# Minibinder substitutions against a Hyphomicrobiales phage tail assembly protein

Target, the phage tail assembly protein: METLPPPIAGEPTLKPVPRSDRDAAAAGGPAGPIVPAAHVAVLDFLDPERLAVDIPLDHPFRLGGSEIRSVHVRRPLTAEVGEWNTRVQAGTADTYDLYAIMTGLPAPVLRGMVADDGALVNKAAFDFLPRWLRTASESPANPGSGDATQRL

Starting minibinder: MSLKEKLSIALDASFEEPFGYVQSKYEAGEISERRARHAKRILRRIRDYIREDLEALVDNFDVTEEQGFAAMNFIVDIALNIFKRAQFGQ

Predicted complex (target, then binder):
């Protein structure tokens, strides 16, 4: 049986969210290509609808002059994961900052959503991560966790 | 030897240190046998998923050997950093 990574409970609550310098960078959100230290091609993807999903909110909210009634969640680019990891290594980012890149919403906003809506958005974002990243972020073994399978 | 085979060998080698790290934590009594087995299972899955992504990279793009190793090292560094933070708070 699968080792279920709880996408929300295991990761977003393990670290304090660093809010300081991130508000300036997050104010605009990633609207276009994210440019890392190296040149990043802008690709014309063949199935763009597979790159994103819209999550309707049960509890919409206003952000600035805009009503947010759904959250657009897109797959992160490889370069974006690298930029995020650099910030994690520097102690200035956690998982919500990666979700902010993927949604175009600031991490504090994602944390401020009604819990049921936040859970759906976070799960959609987690499901769009590369499999190696999802696996790397899995929690340590819990007491009583099943481990009957050895799939080696 | 093909580029895929070279990358796969290097990928396996790059995971020797993290497997050893988990084993040393167990031998020092810092984690239980169950936590150690779980962490090692995660490491094997990470490595195998990275191998699949590297193979797809080589199959779908005309990458040089230098580009392939750069991609591998980039992904491995991210994955192992996140793994160590998730499993051991580092």

All structures and binding outcomes here were computed, and none was measured.

## D53F/I78R/F83K

D53F/I78R/F83K ranked far lower than the starting design. The binder's Ile78 had rested against target Val81, Asn85 and Trp132, while its Asp53 and Phe83 only grazed the target. The variant had no reliable pose to inspect, but a long, charged arginine may have suited that largely nonpolar patch poorly.

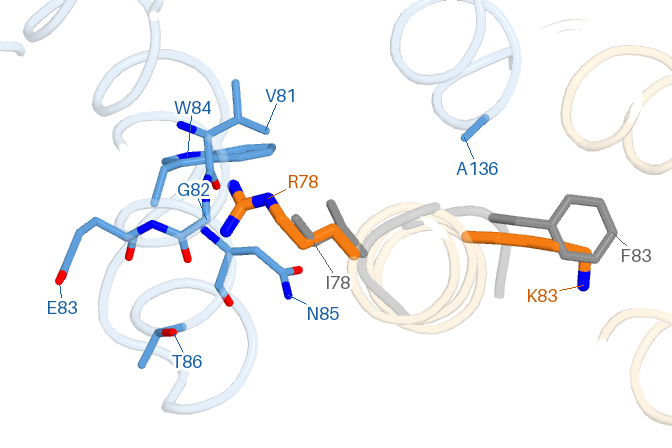
I78R and F83K overlaid on the earlier pose near target Val81, Asn85 and Ala136, with old side chains gray, new ones orange and target residues blue. Only one of the repeated predictions is pictured each time, with dashes for its possible hydrogen bonds; only those that persist from model to model count as bonds in the text.

## R85L/A86E/Q87A

The predicted effect of R85L/A86E/Q87A was negative. Binder Leu85 scarcely reached target Val88, where arginine had packed, although Glu86 kept target Ser137 and added Leu152. Alanine at binder position 87 could not replace glutamine's hydrogen bond to the target's Glu138 backbone. As the pose moved, binder His38 also lost its bond to the target's Ser139 backbone.

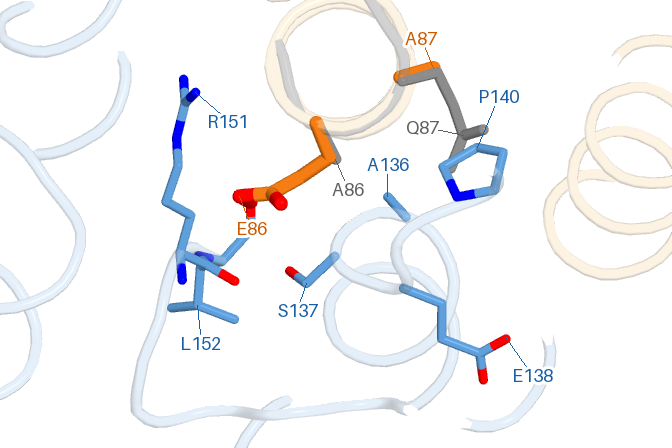
A86E and Q87A near target Ser137, Glu138 and Leu152, with the old binder overlaid on the new pose.

## R34F/D53N/A79L

R34F/D53N/A79L scored far below the starting design, and no dependable pose emerged. The binder's Arg34 and Asp53 had made only glancing contacts, whereas its Ala79 lay against target Trp132. Leucine may have been too bulky there.

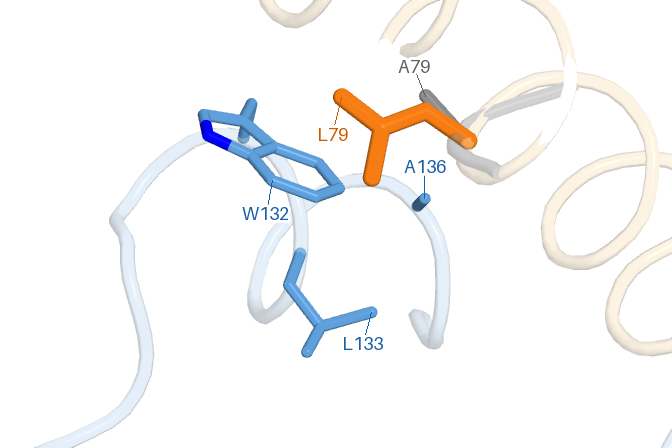
A79L overlaid on the earlier pose beside target Trp132, Leu133 and Ala136.

## R34E/I78M/N81R

R34E/I78M/N81R was predicted to be deleterious. Binder Met78 retained isoleucine's partners, Arg81 still met target Gln89, and Glu34 stayed peripheral. The pose shifted, however, separating binder Phe74 from target Thr78 and binder Ile82 from target Trp84. The longer side chains may have displaced the binder's third helix.

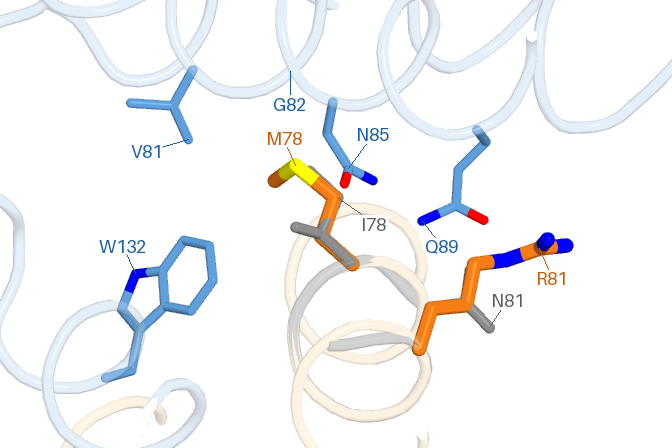
I78M and N81R near target Asn85, Gln89 and Trp132, with the old binder overlaid on the new pose.

## E33R/F61Y/I78V

E33R/F61Y/I78V ranked higher than the start and became the best design so far. Binder Val78 held on to target Asn85 and Trp132 but gave up Val81. In the binder, Tyr61 newly brushed target Leu4, and position 33 made no lasting contact with either side chain. The pose adjusted, but these small differences did not clearly explain the gain.

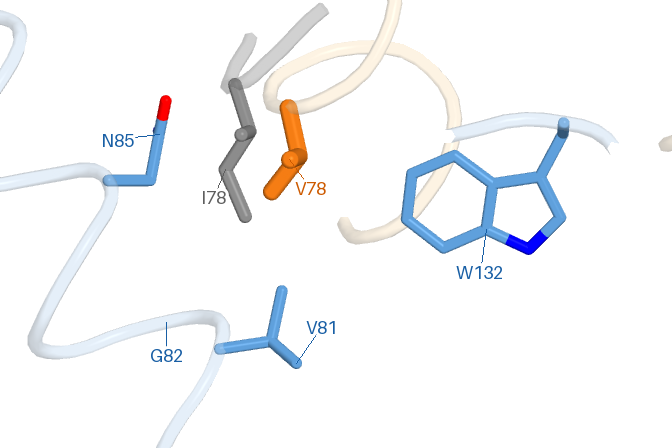
I78V among target Val81, Gly82, Asn85 and Trp132.

## R35F/Y61F/Q87N

R35F/Y61F/Q87N was predicted to be strongly damaging relative to the best design so far. Binder Gln87 had hydrogen-bonded to the backbone of target Glu138 and Ser139 and leaned on Pro140; the shorter asparagine kept only the Glu138 bond. Binder position 35 moved from target Ala141 to Pro140, and Phe61 lost touch with the target. Binder His38 also released target Ser139, so a looser hold on this loop was a plausible cause.

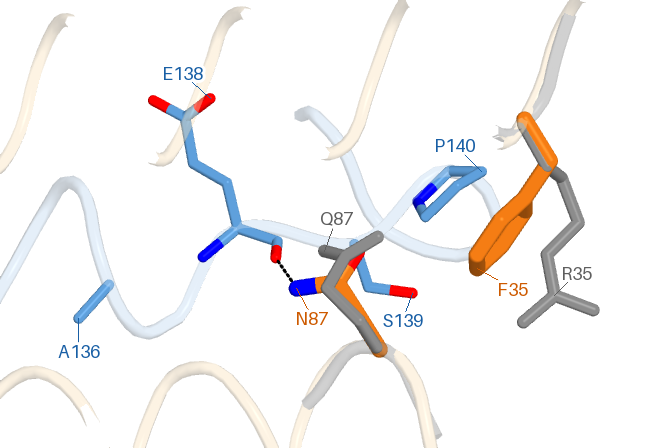
Q87N and R35F near target Glu138, Ser139 and Pro140, with the old binder overlaid on the new pose.

## Y49F/F83D/Q87M

Y49F/F83D/Q87M scored well below the best design so far. Binder Phe49 preserved tyrosine's packing on target Arg131, Trp132 and Thr135. Binder Met87 still met target Pro140 but lacked the amide that had bonded to the target backbone. Asp83 replaced a large hydrophobic binder residue with a charge against target Ala136, another likely cost.

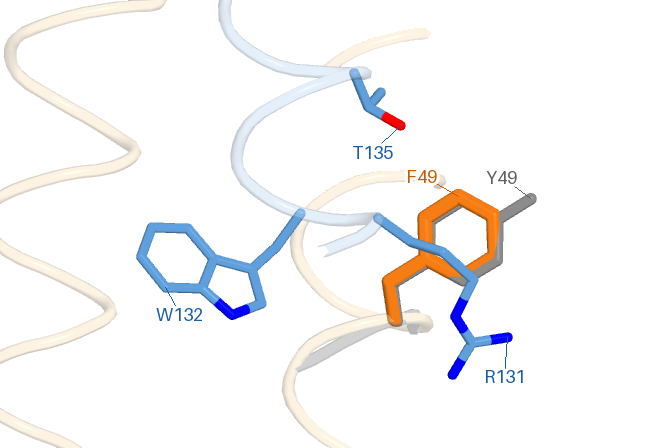
Y49F beside target Arg131, Trp132 and Thr135, with the old binder overlaid on the new pose.

## R45Y/F83I/R85M

R45Y/F83I/R85M had a large negative predicted effect and left the pose uncertain. Binder Arg45 had lain on target Thr135 and formed a salt bridge with Glu138, which tyrosine could not reproduce. Binder Arg85 had contacted target Val88. Phe83 hardly met the target, so any role it had may have been within the binder's fold.

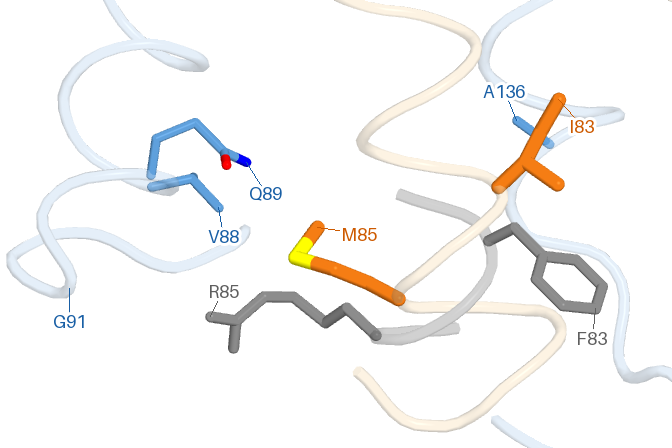
R85M and F83I near target Val88, Gln89 and Ala136.

## S32D/R34K/V78Y

S32D/R34K/V78Y ranked much lower, although it formed new contacts. Binder Asp32 hydrogen-bonded to the target's Gly144 backbone, Lys34 settled on target Ala141, and Tyr78 bonded to target Thr86 and the Gly82 backbone. But position 78 left target Trp132, binder Ile82 left target Trp84, and binder Asn81 lost a hydrogen bond to target Asn85. The new polar contacts apparently did not repay the disturbed packing.

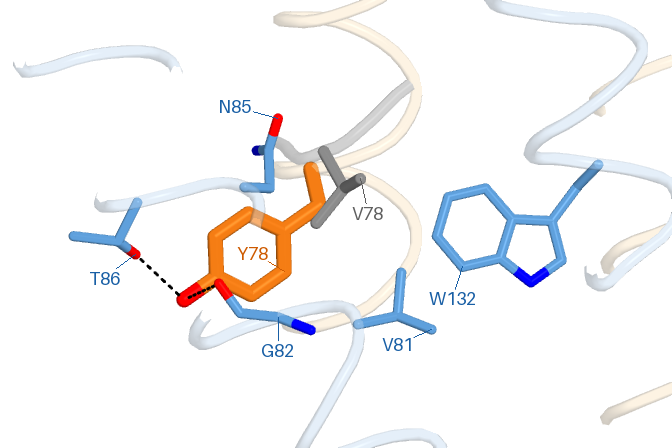
V78Y among target Gly82, Asn85, Thr86 and Trp132.

## D62Y/I82L/Q87V

D62Y/I82L/Q87V was predicted to be highly deleterious, with no trustworthy pose. Binder Ile82 had nestled among target Trp84, Leu133, Ala136 and Ser137, where leucine's different branching may have fitted badly. Valine also removed binder Gln87's hydrogen-bonding amide, while binder Asp62 had no persistent contact to lose.

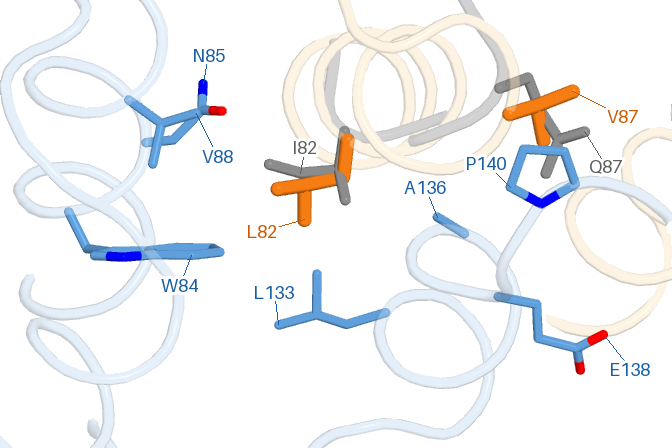
I82L and Q87V overlaid on the earlier pose near target Trp84, Leu133, Ala136 and Glu138.

## E27D/I75M/V78I

E27D/I75M/V78I was predicted to be neutral, and the best design so far was retained. Binder Met75 covered target Trp132 as isoleucine had, Ile78 regained target Val81, and Asp27 remained off the interface. Either compact branched residue thus seemed workable at position 78.

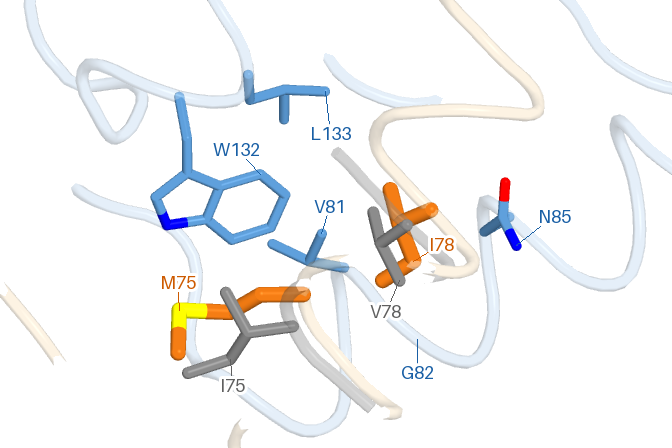
V78I and I75M near target Val81, Asn85 and Trp132.

## A79L/I82L/A86V

A79L/I82L/A86V scored far below the best design so far and could not be placed reliably. It enlarged binder Ala79 against target Trp132 and binder Ala86 against target Ser137, and reshaped position 82 between them. Crowding along the third helix was a reasonable inference, though no single substitution could be blamed.

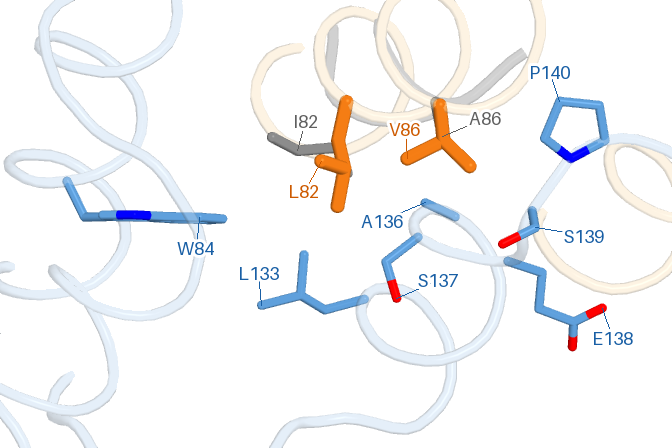
I82L and A86V overlaid on the earlier pose near target Trp84, Leu133 and Ser137.

## R34H/H38R/I75M

R34H/H38R/I75M was predicted to be beneficial and was carried forward as the best design so far. Binder Arg38 gave up histidine's packing on target Pro140 and Ala141, but kept the Ser139 backbone bond and added a salt bridge to Glu138. Binder His34 made no sustained contact, and Met75 stayed on target Trp132. In the shifted pose, binder Phe74 gained target Val81 and Trp132, and binder Asn81 packed against target Asn85. The salt bridge was a plausible contributor, but was not tested alone.

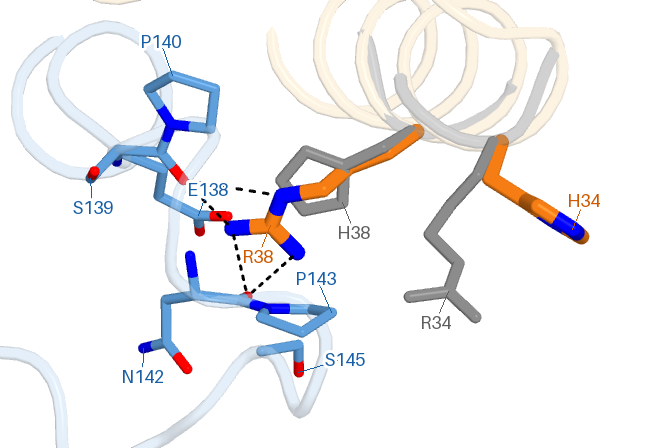
H38R and R34H near target Glu138, Ser139 and Pro140, with the old binder overlaid on the new pose.

## A71R/F74Y/A79K

A71R/F74Y/A79K ranked far lower than the new best design and yielded no credible pose. Binder Phe74 had covered target Thr78, Val81, Gly82 and Trp132, with binder Ala79 also against that tryptophan; binder Ala71 had no regular partner. A hydroxyl and a long, charged lysine probably suited this mostly nonpolar surface poorly.

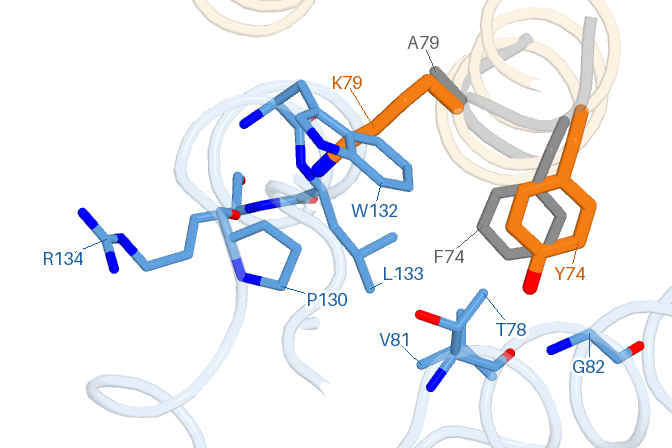
F74Y and A79K overlaid on the earlier pose near target Thr78, Val81 and Trp132.

## L57A/Q67A/A79M

L57A/Q67A/A79M had a negative predicted effect. Trimming binder Leu57 removed its packing on target Pro16, and trimming Gln67 removed a faint contact with target Arg22. Binder Met79 still lay on target Trp132 in an altered pose, so either lost contacts or added bulk could have been responsible.

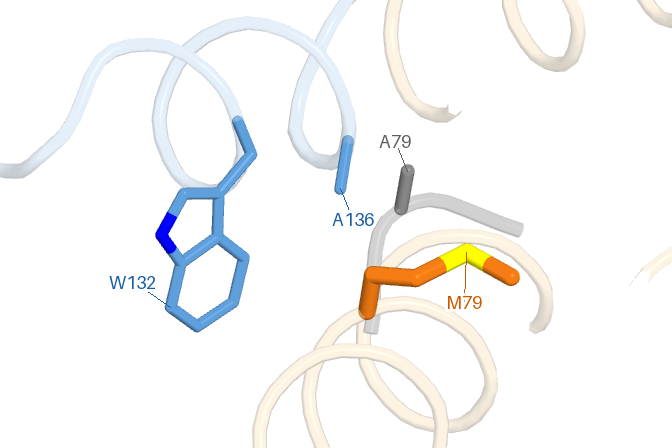
A79M beside target Trp132 and Ala136.

## Y61L/T64S/Q87V

Y61L/T64S/Q87V was predicted to be very damaging. Binder Tyr61 had come to rest on target Pro16, which leucine did not reach, while position 64 stayed clear of the target. Binder Val87 traded the hydrogen bond to the target's Glu138 backbone for packing on Pro140. New contacts from binder Arg35, Arg38 and Ile42 to the same loop evidently did not compensate.

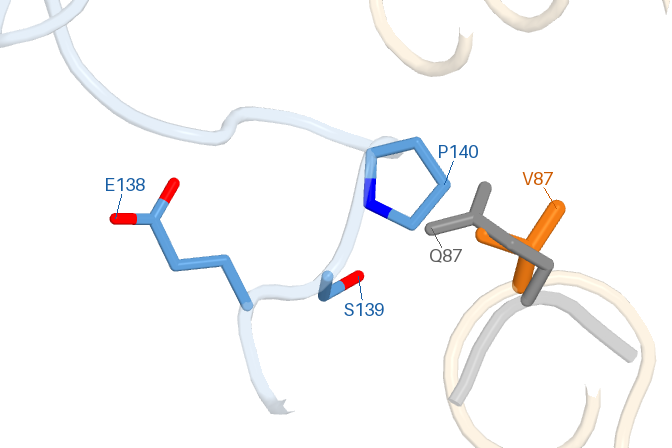
Q87V beside target Glu138, Ser139 and Pro140.

## R35N/R45L/Q87Y

R35N/R45L/Q87Y scored far below the best design so far. Binder Leu45 lost the salt bridge to target Glu138 and only skimmed Thr135, Tyr87 met target Pro140 without the backbone bond, and Asn35 lost a marginal contact. Binder Arg38's salt bridge and Ala86's contact with target Ser137 also disappeared. Losing the polar hold on Glu138 probably mattered most.

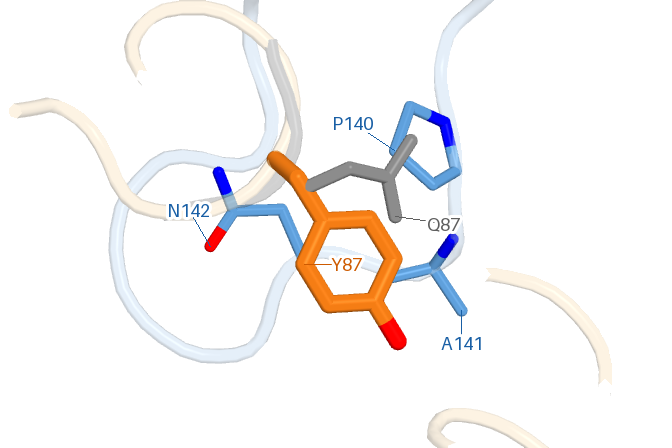
Q87Y near target Pro140, Ala141 and Asn142, with the old binder overlaid on the new pose.

## The final design and what the target wants

The best design overall carried E33R/R34H/H38R/F61Y/I75M/I78V. It ranked far higher than the start, with a confidently predicted interface.

Final sequence: MSLKEKLSIALDASFEEPFGYVQSKYEAGEISRHRARRAKRILRRIRDYIREDLEALVDNYDVTEEQGFAAMNFMVDVALNIFKRAQFGQ

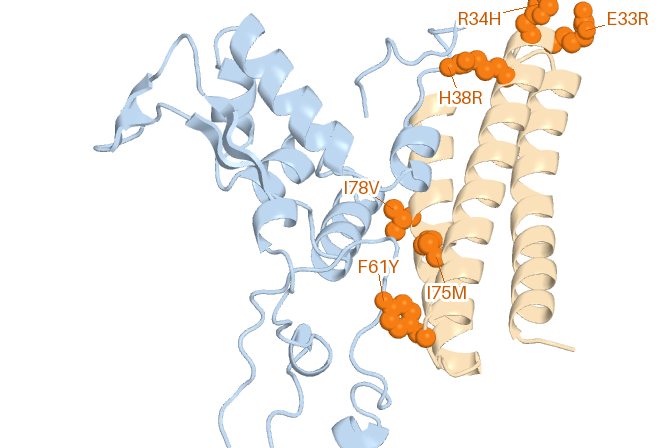
The final complex, with the target pale blue, the binder pale orange and side chains that differ from the start as orange spheres.

The predictions favored a close, hydrophobic fit around target Trp132, supplied by binder Tyr49, Ile50, Phe74, Met75, Val78 and Ala79. They preferred valine or isoleucine at 78 and alanine at 79, and accepted isoleucine or methionine at 75. Alongside, binder Ile82 sat between target Trp84 and Leu133, Ala86 met target Ser137, and Ile42 and Ile46 covered target Thr135. Binder Leu57 and Tyr61 added nonpolar contact with target Pro16.

Around that core, the predictions favored complementary polar groups: binder Arg38 and Arg45 at target Glu138, Gln87 at its backbone, Glu52 and Asp53 at target Arg131, and Asn81 at target Asn85.

They argued against larger or charged residues at binder positions 78 and 79, leucine at 82, and replacing Arg45, Phe83 or Gln87. Every variant altering Gln87 ranked lower, even with asparagine. Because substitutions always came in groups, these preferences are inferred from patterns across trials, and none was shown for a residue in isolation.